Engineer: The target is a DUF2141 domain-containing protein from Alteromonadaceae: MKTLNTLLQTTLLASTLIFGATTVQASELEVNFIDIERPVGQLMVAIYDSEEAYTNKTQPLKYATVEADADTVTLNFDGLADGTYALMLIHDLNSNGQMDINAMGLPQDGYGFSNNVGMYGLPPFDAASFEVREFASIDVIVRKPVNL

The starting nanobody is: QVQLVESGGGLVQTGGSLRLSCAASGRTFSLYEMGWFRQAPGKEREFVSSIDLRGGSTFYANSVKGRFTISRDNAKNTVYLQMNSLKAEDTAVYYCAAAPWFPFDVRDPSWYDYWGQGTQVTVSS

Where does it sit?

Analyst: Its CDR3 lays Phe104 against a hydrophobic strand surface including target Met44, Ala46, Tyr63, Met88 and Ile90. Binder residues 105 to 107 follow the target loop from Lys57 to Pro60, while CDR1 reaches target Gly105. Numbering is sequential along each chain. All structures and binding changes here are computed, not measured.

Engineer: Summarise what L31I with R107Y does to binding.

Analyst: Predicted binding is reduced. In CDR1, Leu31 only grazes target Leu106, whereas isoleucine meets Ile101 and Gly105. In CDR3, tyrosine keeps Arg107's contact with target Thr58 and adds Gln59. These added contacts don't explain the decline, so the start remains the working design.

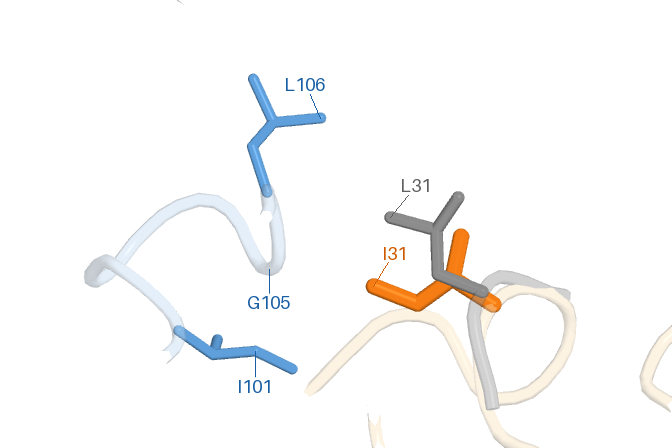
L31I beside target Ile101, Gly105 and Leu106, with the old side chain gray, the new one orange and target residues blue. Throughout, dashed lines are the polar contacts of just the one model drawn; the text follows the consensus of the predictions, so the two can differ.

Engineer: Does binding survive L31V with E33D intact?

Analyst: Yes, it is predicted to stay about level. Val31 rests against target Gly105, and Asp33, though shorter than glutamate, keeps CDR1's salt bridge to target Lys57. Neither replacement is carried forward.

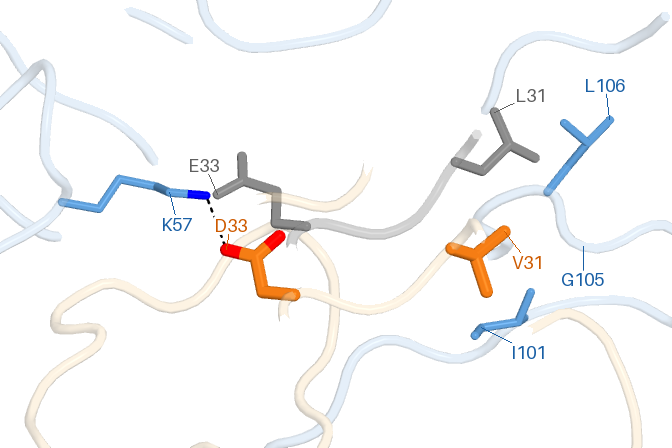
L31V and E33D with target Lys57, Ile101, Gly105 and Leu106.

Engineer: Should I expect Y32Q with F59Y to boost binding?

Analyst: No, expect little change. Glutamine loses Tyr32's hydrogen bond to the target's Gly105 backbone, while in CDR2 Tyr59 lies against target Asn56 and Thr58 as phenylalanine does. That hydrogen bond looks dispensable in this pairing. The working design stays.

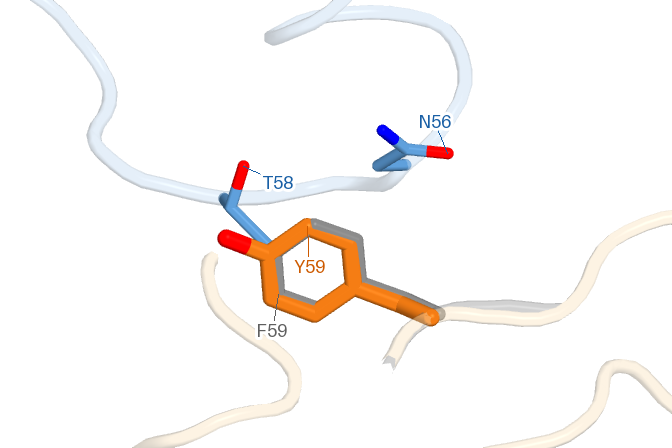
F59Y beside target Asn56 and Thr58.

Engineer: Categorise F104M: affinity-enhancing, affinity-reducing or affinity-neutral.

Analyst: Affinity-reducing in the prediction, so it is dropped. Methionine reaches the same hydrophobic target residues and keeps the backbone hydrogen bond to target Tyr48. Contacts alone don't explain the loss, but a flexible chain may fill this site less snugly than a rigid ring.

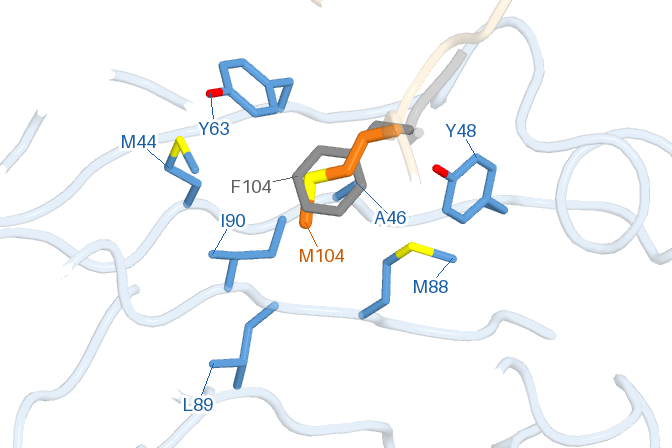
F104M among target Met44, Ala46, Tyr48, Tyr63, Met88, Leu89 and Ile90.

Engineer: Should F102L with F104Y be avoided?

Analyst: Yes, predicted binding drops sharply, and the variant has no reliable placement. Before the change, Phe102 in CDR3 touches target Tyr111, Phe113 and Gly121. Tyrosine at 104 could force a hydroxyl into hydrophobic surroundings, though this pair alone can't assign the blame.

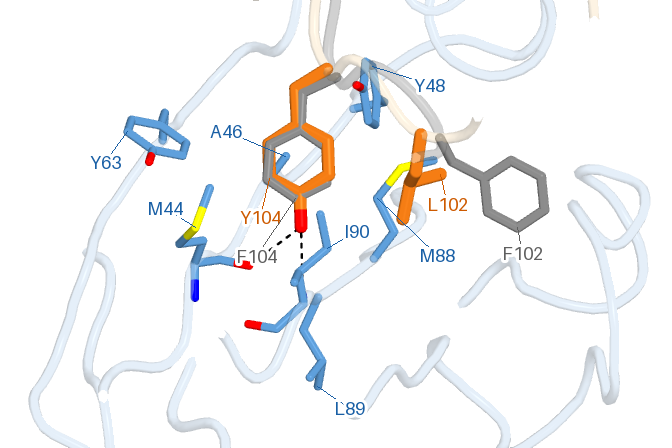
F104Y and F102L, with target residues including Met44, Tyr48, Met88 and Ile90.

Engineer: Summarise the binding consequence of E33D with S110K.

Analyst: Predicted binding is enhanced, and this becomes the working design. Asp33 preserves the salt bridge to target Lys57. In CDR3, Ser110 has no lasting contact, while the longer lysine just reaches target Tyr63 and Gln98. E33D's earlier neutral pairing hints that lysine helps, but neither replacement is isolated.

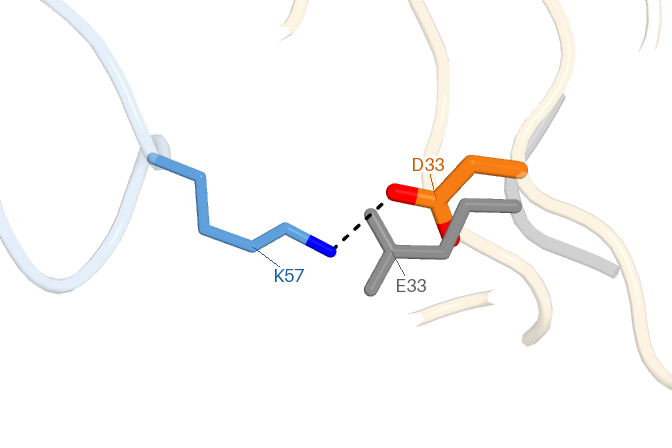
E33D beside target Lys57.

Engineer: Does binding survive F59Y on its own?

Analyst: Yes, essentially intact in the model. Either ring sits against target Asn56 and Thr58, so the hydroxyl seems tolerated without adding much. The working design keeps Phe59.

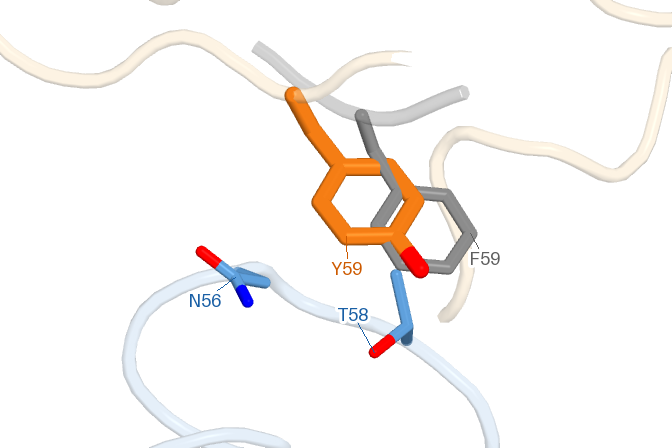
F59Y with target Asn56 and Thr58.

Engineer: Should I expect a boost from Y112L?

Analyst: No, expect a steep decline, with no dependable bound arrangement. Binder Tyr112 makes no consistent target contact, so the interface offers no explanation. Its ring may support the shape of CDR3, and it stays.

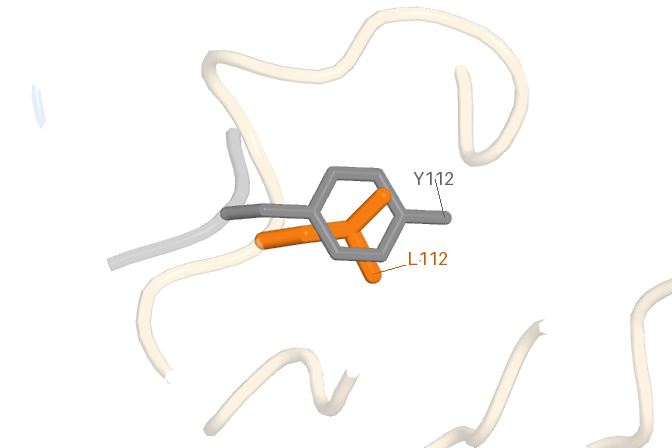
Y112L, with no target residue near enough to be drawn.

Engineer: How would you categorise L31P with F59W?

Analyst: Strongly affinity-reducing in the prediction, and discarded. Leu31 now touches target Gly105, and Phe59 touches Asn56 and Thr58, but the variant can't be placed with confidence. Proline may distort CDR1, or tryptophan may be too bulky for that edge of the site.

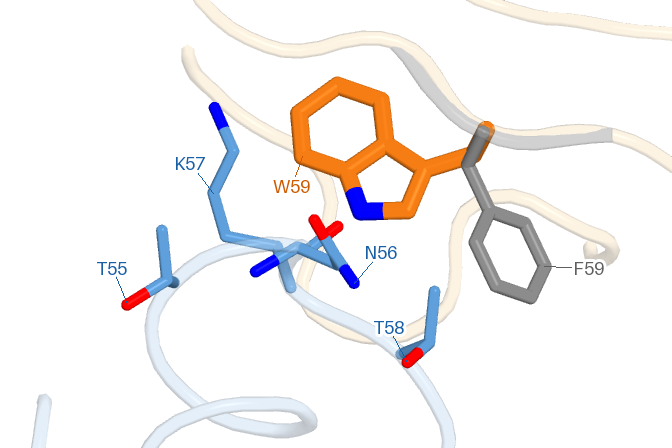
F59W laid onto the earlier design's pose, beside target Thr55, Asn56, Lys57 and Thr58.

Engineer: Should I avoid S57T with D113N?

Analyst: No, predicted binding rises, giving a new working design. In CDR2, threonine's extra methyl group accompanies firmer packing against target Thr55 and Asn56, which serine only brushes. In CDR3, Asp113 skims target Gln98 and Met99, whereas asparagine, which can donate a hydrogen bond, makes one to the Met99 backbone. Either or both could account for the gain.

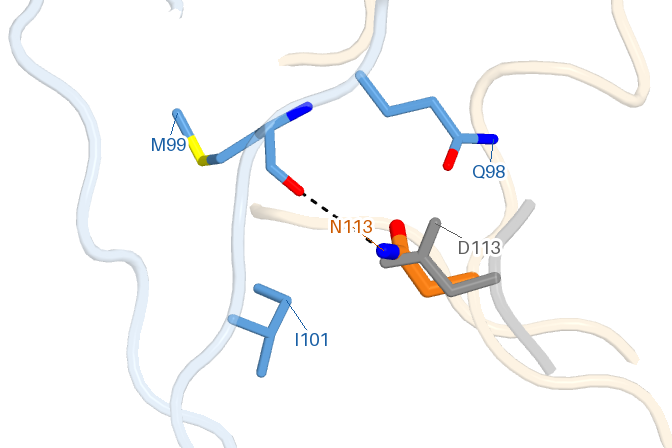
D113N near target Gln98, Met99 and Ile101.

Engineer: Summarise the effect of F102L alone.

Analyst: Enhanced binding is predicted, and the working design takes it. Phe102 at this stage contacts target Met88, Ile90, Met99 and Tyr111. Leucine keeps the first two and exchanges the others for Phe113, while binder Ser30, Leu53 and Arg54 gain contact with target Tyr120. A smaller hydrophobic side chain may let the nanobody settle more closely. This also points to F104Y in the earlier pairing, although the background differs.

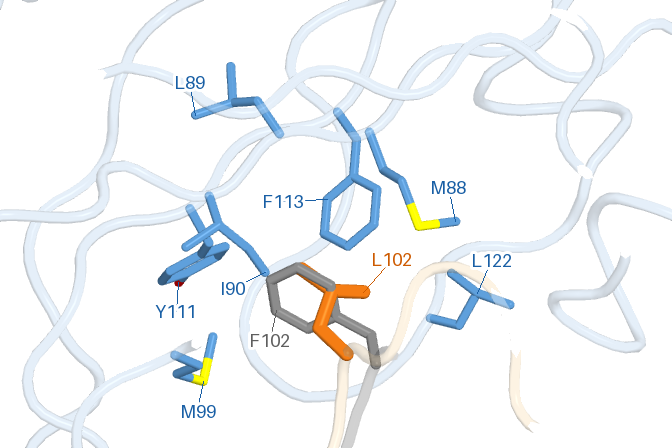
F102L among target Met88, Ile90, Met99, Tyr111 and Phe113.

Engineer: Does binding come through P103D with W111L intact?

Analyst: No, it weakens greatly in the model, which finds no convincing placement. In the working design's CDR3, Pro103 leans on target Lys57 and Trp111 covers target Met44 and Ile90. The pair removes both a backbone restraint and a broad ring, either of which may matter, and is dropped.

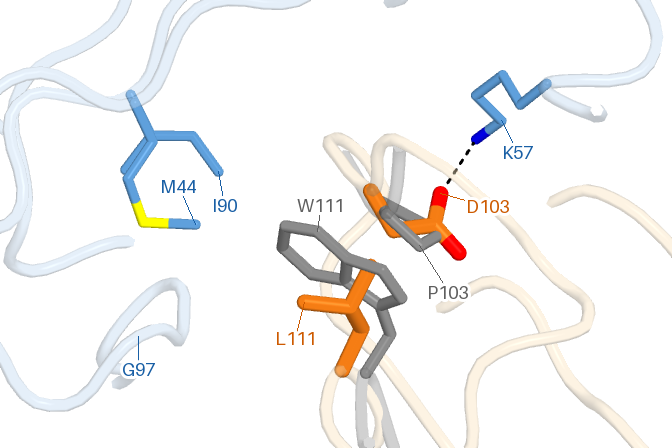
P103D and W111L with target Met44, Lys57, Ile90 and Gly97.

Engineer: Should I expect W111I to improve binding?

Analyst: No, expect a large fall. Isoleucine loses target Met44 and Ile90 and only grazes Gln98. Hydrophobicity alone seems insufficient without tryptophan's reach, which could also explain the variant containing W111L. Trp111 stays.

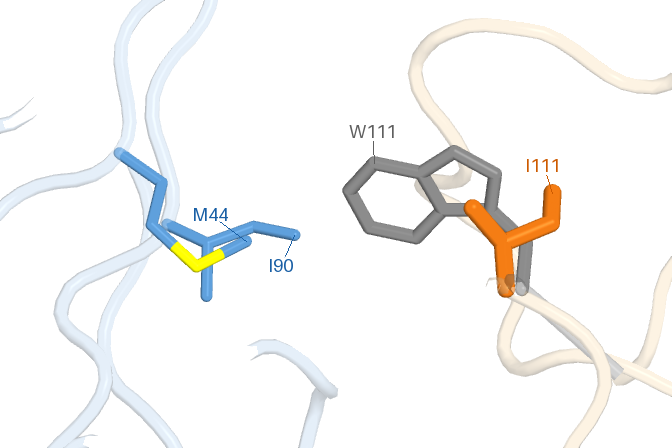
W111I beside target Met44 and Ile90.

Engineer: Categorise L31I with Y114V.

Analyst: Roughly affinity-neutral by prediction. Leu31 now lies against target Pro107, Tyr120 and Leu148, and isoleucine trades Leu148 for Leu106. At the end of CDR3, valine gives up Tyr114's contact with target Ile101. Both positions seem forgiving, unless the effects cancel. The working design is unchanged.

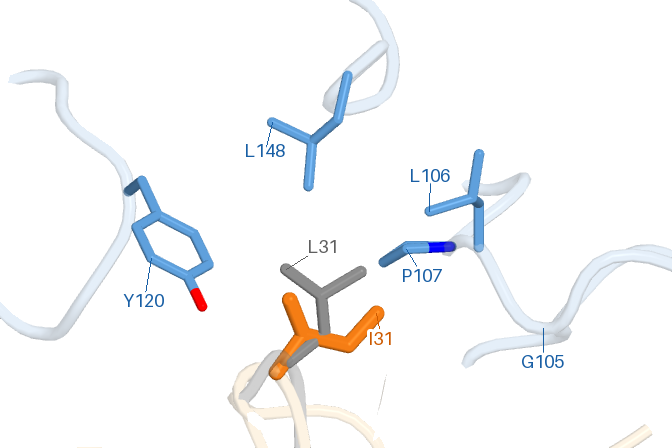
L31I with target Gly105, Leu106, Pro107, Tyr120 and Leu148.

Engineer: Should T28V with D33S be avoided?

Analyst: Yes, modelled binding falls heavily, leaving no trustworthy pose. Thr28 in CDR1 normally meets target Gly105 and Leu106, and valine has a similar shape but no hydroxyl. Serine can't replace Asp33's salt bridge to target Lys57. The lost charge is a plausible cause, though it isn't isolated.

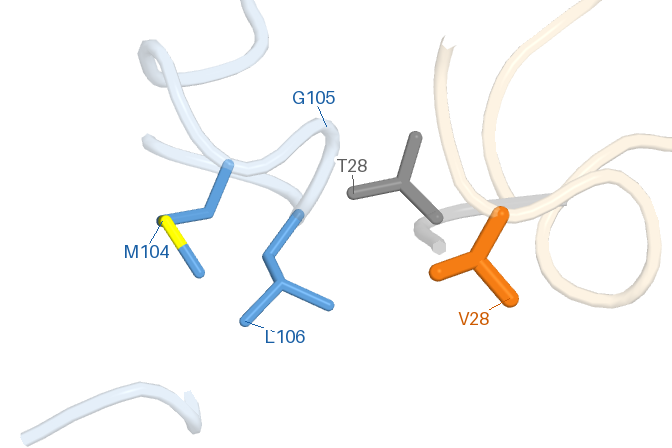
T28V beside target Met104, Gly105 and Leu106.

Engineer: Summarise the consequence of W101F.

Analyst: Predicted binding is reduced, so Trp101 stays in CDR3. Phenylalanine keeps the backbone hydrogen bond to target Lys57 and the contact with Gly121, but swaps Tyr111, Phe113 and Val146 for Pro107 and Tyr120. Binder Ser30 and Arg54 lose contacts with target Tyr120, and Thr28 loses target Leu106. The larger ring probably fills this site better and helps position the neighbouring loops.

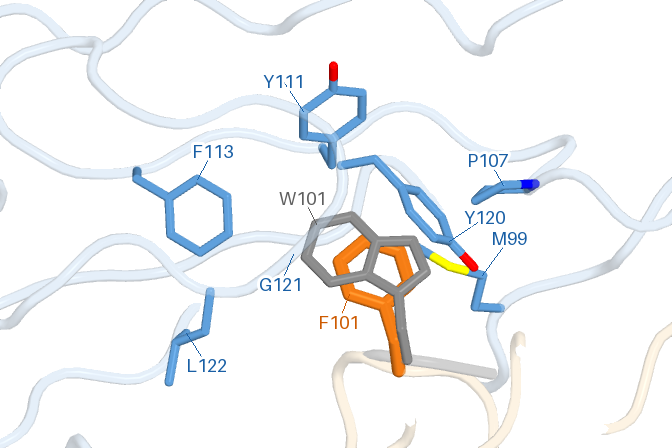
W101F among target Pro107, Tyr111, Phe113, Tyr120 and Gly121.

Engineer: Does binding survive D105Q?

Analyst: No, it is predicted to weaken severely, with the placement left uncertain. Binder Asp105 fits against target Thr58 and Pro60 and hydrogen-bonds to the Gln59 backbone. Glutamine is longer and uncharged, and may not reproduce that geometry. Aspartate stays.

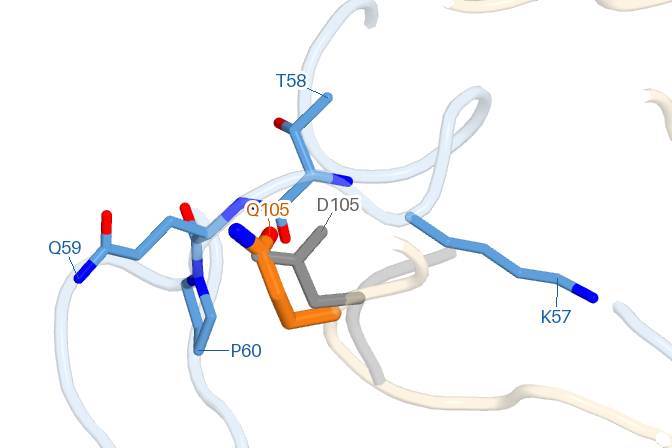
D105Q beside target Lys57, Thr58, Gln59 and Pro60.

Engineer: Should I expect P103K to boost binding?

Analyst: No, expect a large decline. Where proline nestles against target Lys57, lysine brings a second positive charge, and CDR1 loses contacts with target Leu106 and Tyr120. Repulsion probably contributes, but the variant containing P103D also fares badly, so proline's rigidity may matter too.

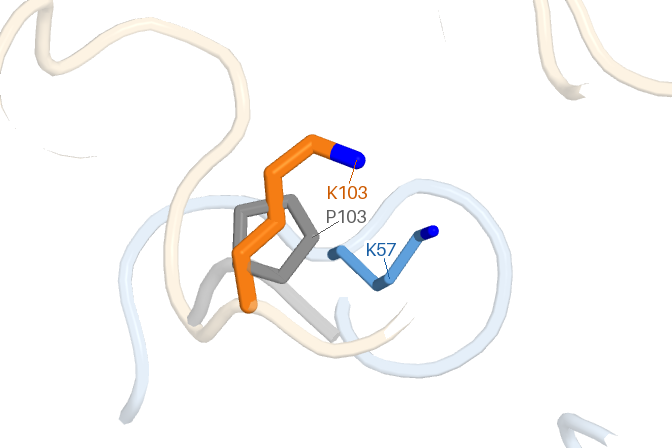
P103K beside target Lys57.

Engineer: Which design comes out best overall?

Analyst: The one carrying E33D, S57T, F102L, S110K and D113N: QVQLVESGGGLVQTGGSLRLSCAASGRTFSLYDMGWFRQAPGKEREFVSSIDLRGGTTFYANSVKGRFTISRDNAKNTVYLQMNSLKAEDTAVYYCAAAPWLPFDVRDPKWYNYWGQGTQVTVSS

Its predicted binding is far better than the start's, with a confidently modelled interface. In this complex, Lys110 makes a backbone hydrogen bond with target Gln98, and Asn113 rests on target Ile101 without the earlier bond to Met99.

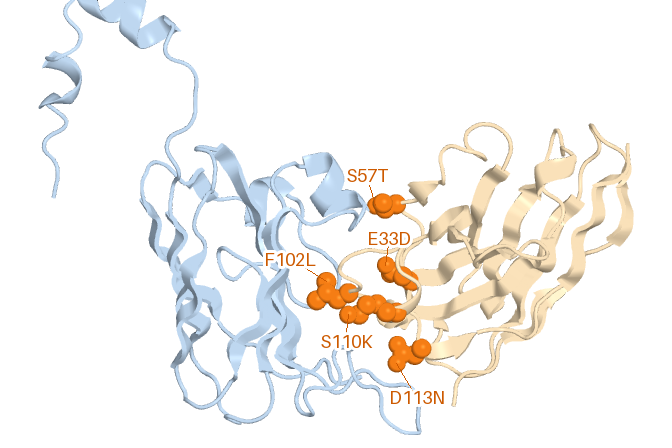
The whole final complex, with the target pale blue, the binder pale orange and side chains that differ from the start as orange spheres.

Engineer: What does this target want from a binder?

Analyst: The predictions favor a hydrophobic CDR3 with carefully matched sizes. That means Phe104 on the strand surface, Trp111 over target Met44 and Ile90, Trp101 against target Tyr111 and Phe113, and the smaller leucine at 102. Along the target's Lys57 loop, they favor Pro103, Asp105 and an acidic residue at 33. Binder Tyr112 is worth keeping despite its lack of steady contact.

Thr57, Lys110 and Asn113 belong to favorable pairs, with their individual contributions unresolved. Position 59 accepts phenylalanine or tyrosine, and 31 appears to tolerate branched aliphatic side chains. The predictions argue against shrinking either tryptophan, replacing Phe104 or Asp105, or putting a positive charge at 103 beside target Lys57.